The target was a DUF7344 domain-containing protein from Halorussus.

Target sequence (residues cited without a prefix): MSNTDSDAEMYEWNGGPNLGTMNDSTLNQAFDLLRNQRRRYVLKTLHTEPETVFSVDKIADNVLTHDPEAGDRDSVLVDLHHKILPRLADESIIDFDARTGTVRYRGGELVDDLLVTLTE

Starting antibody Fv (heavy chain H: and light chain L:, each numbered sequentially): VH: QVQLEQSGAEVKKPGSSVKVSCKASGPSVLVYFISWVRQAPGQGLEWMGRIYLLDGTANYAQKFQGRVTFTADKSTATSYMELRSLKSEDTAVYYCARLRKKDGSLVMDVWGLGTTVTVSS VL: DIVMTQSPLSLPVIPGEPASISCRSSQSLLLSDGDNLLDWYLQKPGQSPQLLIYLASKRASGVPDRFSGSGSGTDFTLTISRVEAEDVGVYYCLQNLNSALLTFGGGTKLEIK

Co-folded model of the target and the binder:
Amino acid sequence: MSNTDSDAEMYEWNGGPNLGTMNDSTLNQAFDLLRNQRRRYVLKTLHTEPETVFSVDKIADNVLTHDPEAGDRDSVLVDLHHKILPRLADESIIDFDARTGTVRYRGGELVDDLLVTLTE
Amino acid sequence: QVQLEQSGAEVKKPGSSVKVSCKASGPSVLVYFISWVRQAPGQGLEWMGRIYLLDGTANYAQKFQGRVTFTADKSTATSYMELRSLKSEDTAVYYCARLRKKDGSLVMDVWGLGTTVTVSS
Amino acid sequence: DIVMTQSPLSLPVIPGEPASISCRSSQSLLLSDGDNLLDWYLQKPGQSPQLLIYLASKRASGVPDRFSGSGSGTDFTLTISRVEAEDVGVYYCLQNLNSALLTFGGGTKLEIK
């Protein structure tokens, strides 16, 4: 049983559990994005913190604080630079400038709505 | 749709305090900030600060630091703004607004109707 | 603190004619990715403020095409291509580059001649 059964809150937040308004491809993309625990903490930081521009260092500090399985800072920075942030940028959820180490959250209506499940 | 309901008008004497409430309703309201903004009669808008409803973390504009306190009750999705040591200059309409990210900007896209606070002897 | 200065303070217009409102920031609001962190709000008489424009030029949902925002860095303009009676009110710019201290301009009152 997938997490889609608890998904009543996703697209129709007031209307109860119904993912029937999203096609299967969009649902699979959303679940793939949310499957990785560290990626979920990063998305939560970008969504809920008030900053309009984030440094990779700030994101790493938040991961180290909130992810109980974080590891050391250097490994978090490598993971952010080479895995997490590039993947989010490929999906157009963020703009990532690796040269300056800066991130801007662009999100999208679907991603923004799904992030509510990460904070409740 | 997110809606913000504010408490009713208040008439206060100088030196007292006032506490205005802002109840958020709708989907996912706890994951957004609430901004407090005031407007004195005939004057412009003045940002007072913000509070995160989920954990109660608040930030205050420097002008109000020490005189205003924001609190939150996450079980009712309600923010409170308390302004102390009131002066006649604090007579204003006090708005709450949802503060959220939109395409990389930080915007106030839903507003309460405002709470009129009148400070007079 | 980032100071926001608007002009004019009052702008009487004839319905059907264009209007322009200026906003100037004491610091550049331009980010390295080309975004400007400048918003416009409208407060109609007796109403709460409402978001019109964000990121200097993007219209909020439901805002008519006659409203447009332009400018970059420190100088910004809100333009109404053809003013309608329902457009009366006070227009405020807001910077959100400093997320710890959002600051509004002083406002521009649009009124019908």
């Amino acid at each position: 049983m997938s997490n889609t059964d608890s998904d009543a809150e996703m697209y129709e937040w007031n209307g109860g559990p119904n993912l029937g308004t999203m096609n299967d491809s969009t649902l699979n993309q959303a679940f793939d994005l949310l499957r990785n625990q560290r990626r979920r903490y990063v998305l939560k930081t970008l969504h809920t913190e008030p900053e309009t521009v984030f440094s990779v260092d700030k994101i790493a500090d938040n991961v180290l604080t909130h992810d109980p399985e974080a590891g050391d800072r250097d490994s978090v920075l490598v993971d952010l630079h080479h895995k997490i942030l590039p993947r989010l940028a490929d999906e157009s959820i963020i703009d990532f400038d690796a040269r300056t180490g800066t991130v801007r959250y662009r999100g999208g209506e679907l991603v923004d709505d799904l992030l509510v499940t990460l904070t409740e | 749709q997110v809606q913000l309901e504010q408490s009713g008008a208040e008439v206060k004497k100088p030196g007292s305090s006032v506490k205005v409430s802002c109840k958020a309703s709708g989907p996912s309201v706890l994951v957004y900030f609430i901004s407090w903004v005031r407007q004195a009669p005939g004057q412009g808008l003045e940002w007072m600060g913000r509070i995160y409803l989920l954990d109660g973390t608040a930030n205050y504009a420097q002008k109000f630091q020490g005189r205003v306190t924001f609190t939150a009750d996450k079980s009712t999705a309600t923010s409170y703004m308390e302004l102390r040591s009131l002066k006649s200059e604090d007579t204003a309409v006090y708005y709450c607004a949802r503060l959220r990210k939109k395409d990389g900007s930080l915007v106030m896209d839903v507003w309460g109707l405002g709470t009129t606070v009148t400070v007079s002897s | 603190d980032i100071v926001m200065t608007q002009s004019p303070l009052s702008l009487p217009v004839i319905p059907g004619e264009p209007a322009s409102i200026s906003c100037r920031s004491s610091q550049s609001l331009l980010l390295s990715d080309g975004d400007n962190l400048l918003d416009w709000y409208l407060q109609k008489p007796g109403q709460s403020p409402q978001l019109l424009i964000y990121l200097a030029s993007k219209r909020a949902s439901g805002v008519p095409d006659r409203f447009s925002g332009s400018g970059s860095g420190t100088d910004f303009t809100l333009t109404i291509s053809r003013v309608e009676a329902e457009d009366v009110g006070v227009y405020y710019c807001l910077q959100n580059l400093n997320s710890a201290l959002l600051t509004f301009g002083g406002g521009t009152k649009l009124e019908i001649k």

All structures, and all gains, losses and ties in binding, were computed rather than measured.

## Design 1

Against the target, the H:Arg50Tyr/H:Asp103Gly variant was predicted to perform worse than the starting antibody, which served as the reference. In CDR-H2, tyrosine rested against Pro50 as arginine had. In CDR-H3, H:Asp103 had hydrogen-bonded to Arg106 through its backbone, whereas glycine only grazed Tyr105 and Arg106. A more flexible loop lacking a negative charge beside Arg106 could explain the decline, although the swaps were not separated.

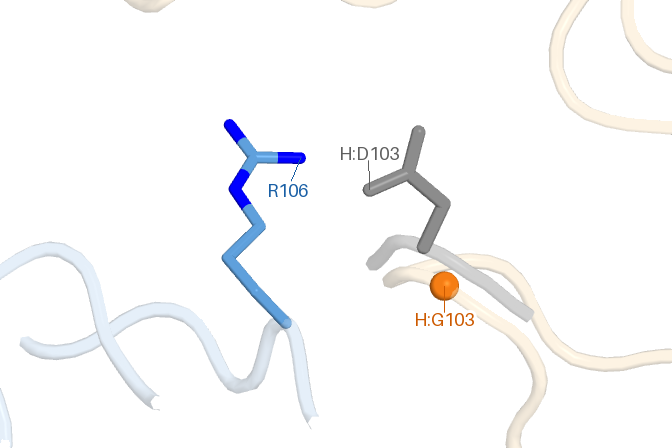
H:Asp103Gly beside Arg106, with the old side chain in gray, the new one in orange and target residues in blue. Dashes in these pictures mark polar contacts in a single prediction; the description keeps to bonds found in a majority of the models.

## Design 2

With H:Phe33Val and H:Asp103Trp, the antibody was predicted to bind far more weakly than the reference. It could not be placed reliably on the target, so its contacts were unknown. Valine may have been too short to replace the CDR-H1 phenylalanine against Thr48 and Pro50, while tryptophan put a bulky, uncharged ring at a position that had faced Arg106.

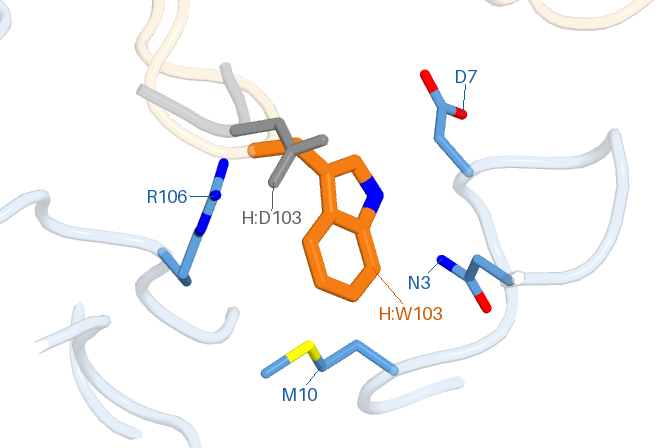
H:Asp103Trp with target residues Asn3, Asp7, Met10 and Arg106.

## Design 3

H:Ser28Asn with L:Ser99Ala appeared beneficial to predicted binding, and this design became the reference. In CDR-H1, asparagine kept the contact with Val116 and added a hydrogen bond to Asp113, plausibly because its amide reached farther than the serine hydroxyl. In CDR-L3, alanine still lay against Pro50, a suitable partner for a methyl group.

Nearby, H:Val31 gained a backbone hydrogen bond to His47 and a contact with Leu115, while H:Phe33 lost Pro50 and L:Leu37 lost Thr52. The gain belonged to the pair of swaps.

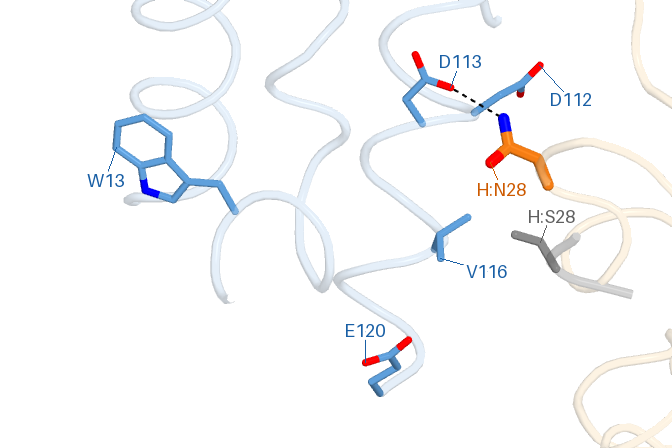
H:Ser28Asn with Asp112, Asp113 and Val116 among the surrounding target residues.

## Design 4

The H:Leu54Ala/L:Leu37Met variant outperformed the reference in the predictions and replaced it. In CDR-L1, leucine had only brushed Thr52 and Arg104, whereas the longer, more flexible methionine settled against Thr52. In CDR-H2, alanine gave up the contact that leucine had made with Thr119.

Its neighbors gained, however: H:Arg50 hydrogen-bonded to the Thr48 backbone, H:Tyr52 met His47, and framework residue H:Lys74 hydrogen-bonded to the Thr119 backbone. Removing bulk may have let this face sit closer, at the cost of some CDR-H3 contacts with Pro50 and Thr52.

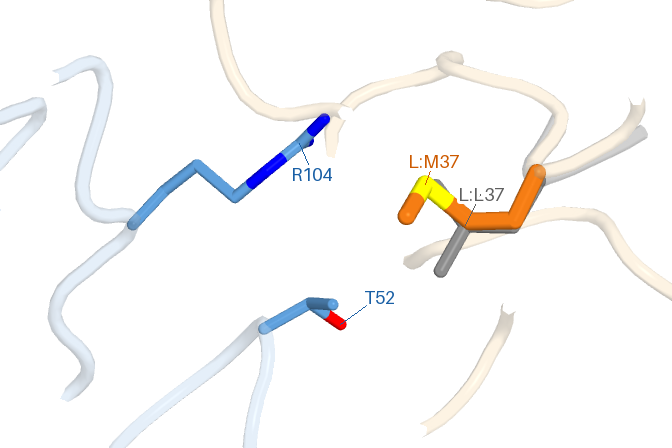
L:Leu37Met with target residues Thr52 and Arg104.

## Design 5

The variant carrying H:Lys101Ser and H:Ser105Thr was predicted to bind about as well as the reference, which was retained. In CDR-H3, lysine had donated hydrogen bonds to the backbone of Leu46, Glu49 and Glu51. Serine lost these and kept only the contact with Tyr105. Threonine, like the serine it replaced, scarcely reached Arg104.

Meanwhile, H:Val31 and H:Tyr32 gained contact with Asp112. Either this compensated, or the lysine's bonds had been worth little once the cost of stripping water from its charge was paid.

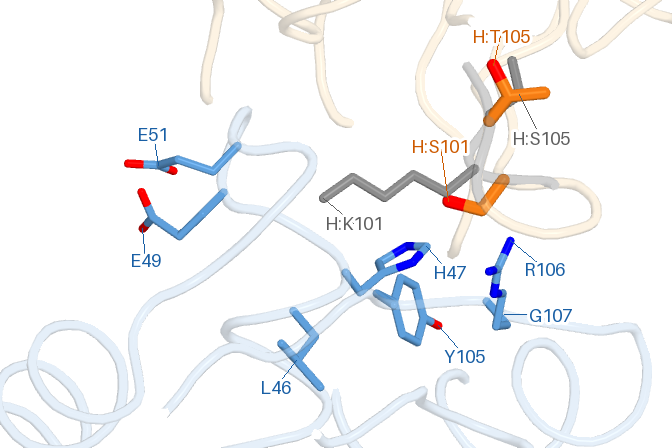
H:Lys101Ser and H:Ser105Thr with target residues including Leu46, Glu49, Glu51 and Tyr105.

## Design 6

H:Tyr52Ser with H:Ser105Ala appeared detrimental to predicted binding, and neither was kept. The tyrosine ring had covered His47 and Thr48, but serine held no lasting contact. The hydrogen bonds from H:Arg50 and H:Lys74 also disappeared, and renewed contacts with Pro50 did not make up the difference. Because H:105 remained marginal to Arg104 with either side chain, loss of the ring was the likelier cause.

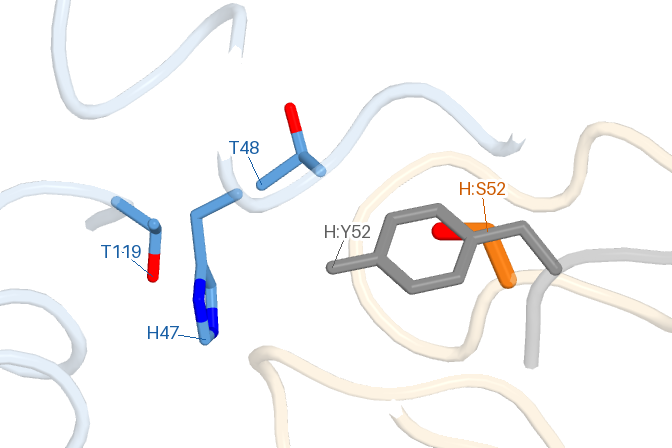
H:Tyr52Ser with target residues His47, Thr48 and Thr119.

## Design 7

Against the target, the H:Lys101Tyr/H:Leu106Thr variant was predicted to perform better than the reference, and both swaps were carried forward. Tyrosine gave up the lysine's hydrogen bonds and lay against Tyr105. Also in CDR-H3, threonine stayed clear of the target where leucine had grazed Thr52.

As in Design 5, H:Val31 and H:Tyr32 closed on Asp112, and this time H:Tyr32 also hydrogen-bonded to it. H:Asp103 lost a main-chain bond with Arg106. An uncharged residue at H:101 may have let CDR-H1 sit more snugly, but the share due to each swap was unresolved.

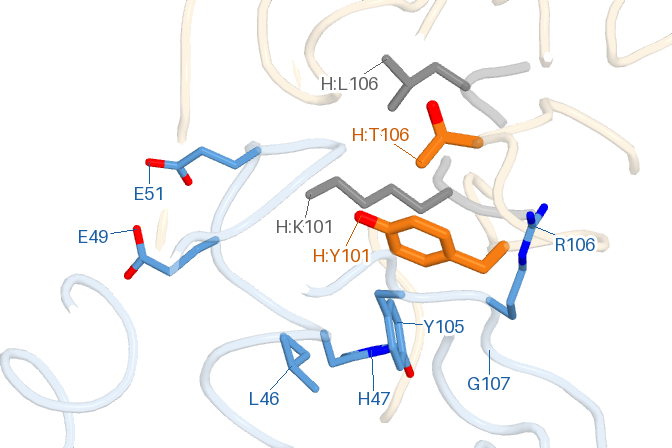
H:Lys101Tyr and H:Leu106Thr with target residues including Leu46, Glu49, Glu51 and Tyr105.

## Design 8

With L:Asn36Ser and L:Ala60Phe, predicted binding was about the same as for the reference, which stayed in place. These positions, in CDR-L1 and CDR-L2 respectively, made no sustained contact with the target before or after. The hydrogen bond from H:Tyr32 to Asp112 was lost without evident cost.

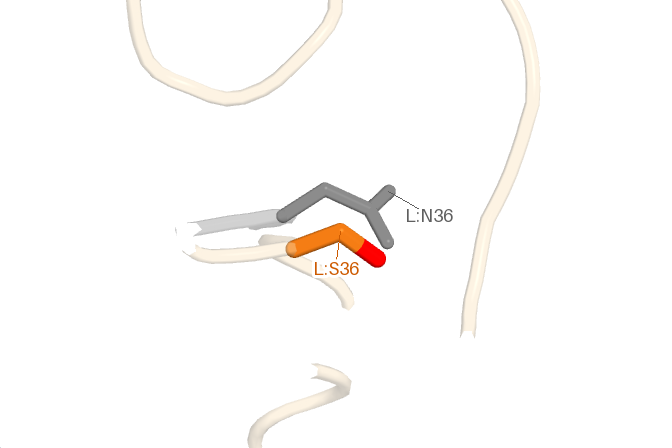
L:Asn36Ser, with no target residue close enough to be shown.

## Design 9

H:Val107Ile with L:Ala60Phe appeared inconsequential for predicted binding and was not adopted. Both swaps added hydrophobic bulk, in CDR-H3 and CDR-L2, at sites that did not engage the target. Asp112 lost both its hydrogen bond with H:Tyr32 and its salt bridge with H:Arg100, which suggested that these polar links were not decisive.

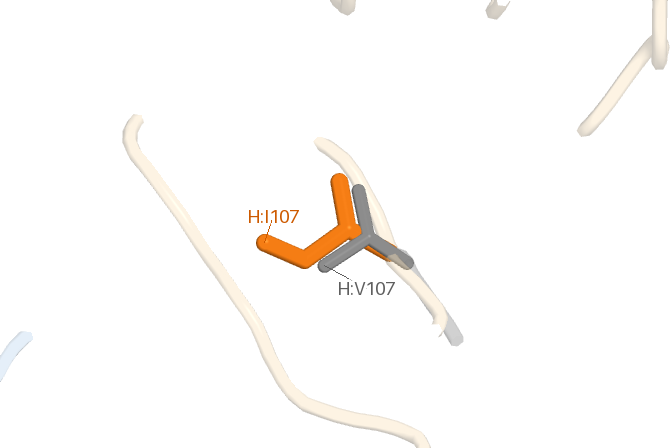
H:Val107Ile, with no target residue within drawing range.

## Design 10

The H:Val107Ile/L:Asn36Ser variant performed on par with the reference in the predictions and was also set aside. Neither position engaged the target, and the same links to Asp112 lapsed. Every pairing of the swaps in Designs 8 to 10 had thus been neutral, so it was unlikely that a large gain from one was hiding a loss from another.

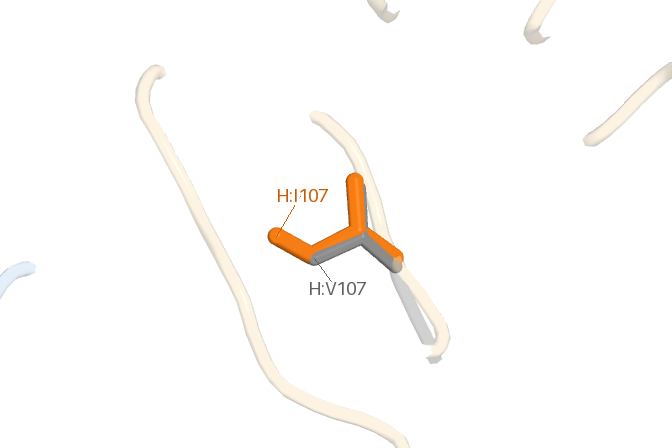
H:Val107Ile, again with no target residue near enough to be shown.

## Design 11

The variant with H:Gly26His and L:Ala99Tyr was predicted to bind far more weakly than the reference and was dropped. No trustworthy model of its complex emerged. L:Ala99 had sat against Pro50 and shared a main-chain hydrogen bond with it, a close approach that probably left little room for a tyrosine ring. H:Gly26 had been away from the target, but replacing a glycine could also have altered the shape of CDR-H1.

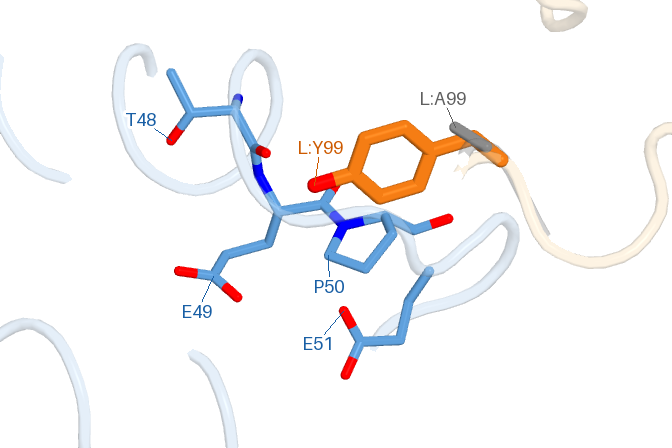
L:Ala99Tyr laid onto the earlier design's pose, with target residues Thr48, Glu49, Pro50 and Glu51.

## Design 12

H:Pro27Arg with H:Tyr101Leu appeared to make little difference to predicted binding, so the reference was unchanged. In CDR-H1, arginine formed a salt bridge with Asp113 where proline had made no contact. Leucine kept the contact with Tyr105 and added Arg106. The new bridge may have been too exposed to contribute much, or the swaps may have offset each other. In this pairing, H:101 did not need to be aromatic.

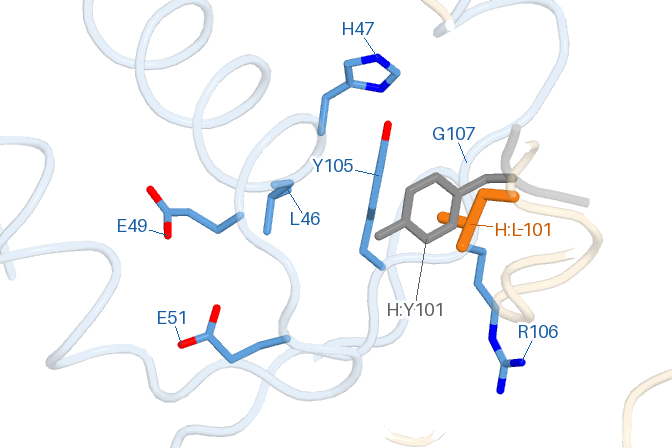
H:Tyr101Leu with target residues including Tyr105, Arg106 and Gly107.

## Design 13

Against the target, the H:Val31Trp/L:Asn96His variant was predicted to perform far worse than the reference and was discarded. Valine had fitted among Asp112, Leu115 and Val116. Tryptophan kept the backbone bond to His47 and the contacts with Leu115 and Val116, but left Asp112 and hydrogen-bonded to Thr119.

H:Ala54, which touched Thr119 in this reference, lost that contact, and the bonds from H:Lys74 and H:Tyr32 also broke. The large ring may have pushed its neighbors off the target helix. In CDR-L3, histidine only skimmed Thr52, as asparagine had, making it the less likely cause.

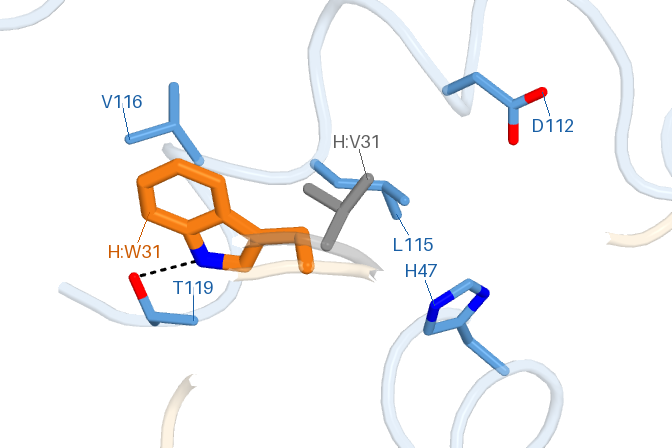
H:Val31Trp with target residues His47, Asp112, Leu115, Val116 and Thr119.

## Design 14

With H:Tyr101Phe and L:Leu31Trp, predicted binding was much weaker than for the reference, and neither swap was kept. Phenylalanine preserved the contact with Tyr105. In CDR-L1, leucine had lain against Thr52 and Arg104, whereas tryptophan lost both and met Val53 instead. Since H:101 had accepted leucine in Design 12, the tryptophan was the stronger suspect, perhaps being too large for the space the leucine had filled.

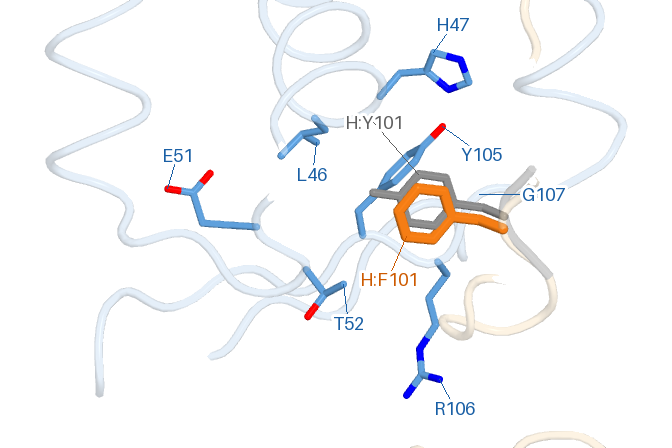
H:Tyr101Phe with target residues including Leu46, His47, Thr52 and Tyr105.

## Design 15

H:Leu30Trp with H:Tyr52Asn appeared unfavorable for predicted binding and was not carried forward. In CDR-H1, tryptophan remained as peripheral to Thr119 as leucine had been. Asparagine lost the tyrosine's contact with His47 and hardly reached Thr48, while H:Tyr32 separated from Asp112. Together with Design 6, this suggested that a small polar side chain could not replace the broad ring at H:52.

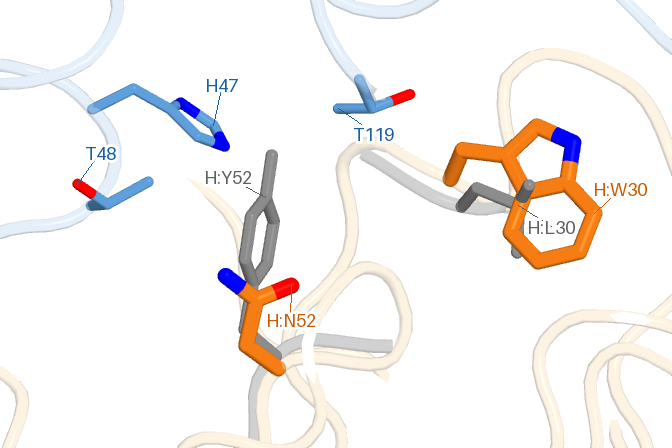
H:Tyr52Asn and H:Leu30Trp with target residues His47, Thr48 and Thr119.

## Design 16

The H:Val31Met/H:Gly104Asn variant performed far worse than the reference in the predictions and was not retained. Like tryptophan in Design 13, methionine left Asp112 and extended to Thr119. In CDR-H3, asparagine added hydrogen bonds to Asp95 and Arg106 and kept the backbone bond to Arg104, but lost the glycine's main-chain pairing with Arg106. Adjacent H:Asp103 lost its backbone bond to Arg106 too.

The new side-chain contacts therefore came with a poorer prediction. Either swap could have disturbed a close fit that depended on a small residue.

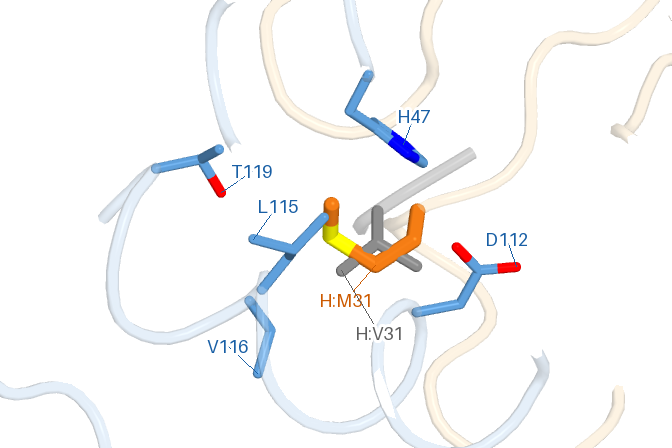
H:Val31Met with target residues His47, Asp112, Leu115, Val116 and Thr119.

## Design 17

The variant carrying H:Tyr32Ile and H:Arg50Tyr was predicted to bind far more weakly than the reference, and its position on the target was too uncertain to assign contacts. The swaps removed the CDR-H1 ring that had lain against Asp112 and the arginine that had bonded to the Thr48 backbone. Loss of the H:Tyr32 hydrogen bond had been tolerated earlier, so the ring's bulk or the arginine probably mattered more. H:Arg50Tyr had also featured in the weaker Design 1, but was never tested alone.

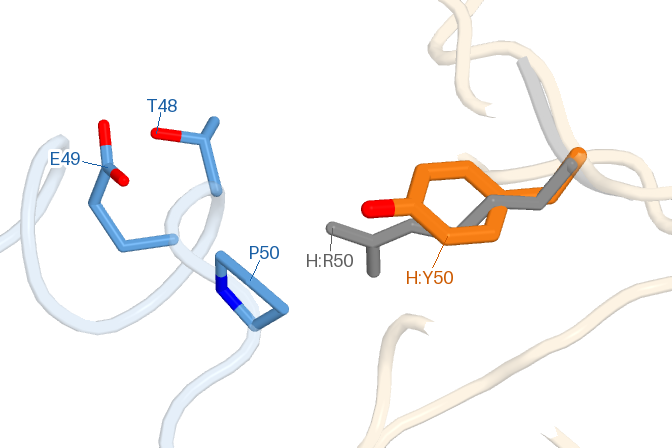
H:Arg50Tyr laid onto the earlier design's pose, with target residues Thr48, Glu49 and Pro50.

## Final design and target preferences

Design 7 was the best overall, with a confidently modelled interface and far better predicted binding than the starting antibody. It combined H:Ser28Asn, H:Leu54Ala, H:Lys101Tyr, H:Leu106Thr, L:Leu37Met and L:Ser99Ala.

Final sequence: VH: QVQLEQSGAEVKKPGSSVKVSCKASGPNVLVYFISWVRQAPGQGLEWMGRIYLADGTANYAQKFQGRVTFTADKSTATSYMELRSLKSEDTAVYYCARLRYKDGSTVMDVWGLGTTVTVSS VL: DIVMTQSPLSLPVIPGEPASISCRSSQSLLLSDGDNMLDWYLQKPGQSPQLLIYLASKRASGVPDRFSGSGSGTDFTLTISRVEAEDVGVYYCLQNLNAALLTFGGGTKLEIK

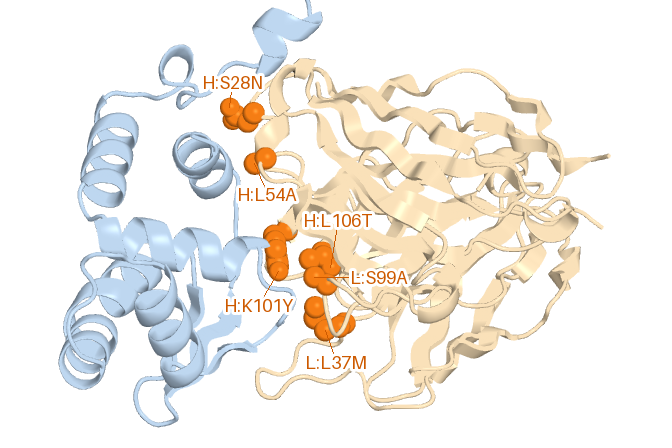
The final complex, with the target in pale blue, the antibody in pale orange and side chains that differ from the start as orange spheres.

Because swaps were made in pairs, preferences at single positions remained inferences. Along the helix from Asp112 to Thr119, the predictions favored a hydrogen-bonding asparagine at H:28, a compact valine at H:31, a tyrosine at H:32 and a small residue at H:54. At His47 and Thr48, they favored the rings of H:Phe33 and H:Tyr52, with H:Arg50 bonding to the backbone. Pro50 was best met by a small residue at L:99, and Thr52 by the aliphatic L:Leu31 and L:Met37.

Around Arg104 to Arg106, the predictions favored an uncharged tyrosine or leucine at H:101, together with the close backbone approach of H:Asp103 and H:Gly104. L:Asp33 and L:Asp35 formed salt bridges with both target arginines, although neither was varied.

Swaps away from the interface brought no predicted benefit, and extra polar contacts did not guarantee one. The changes to avoid were added bulk at H:31, H:104, L:31 or L:99, loss of the rings at H:32, H:33 or H:52, and replacement of H:Arg50 or H:Asp103.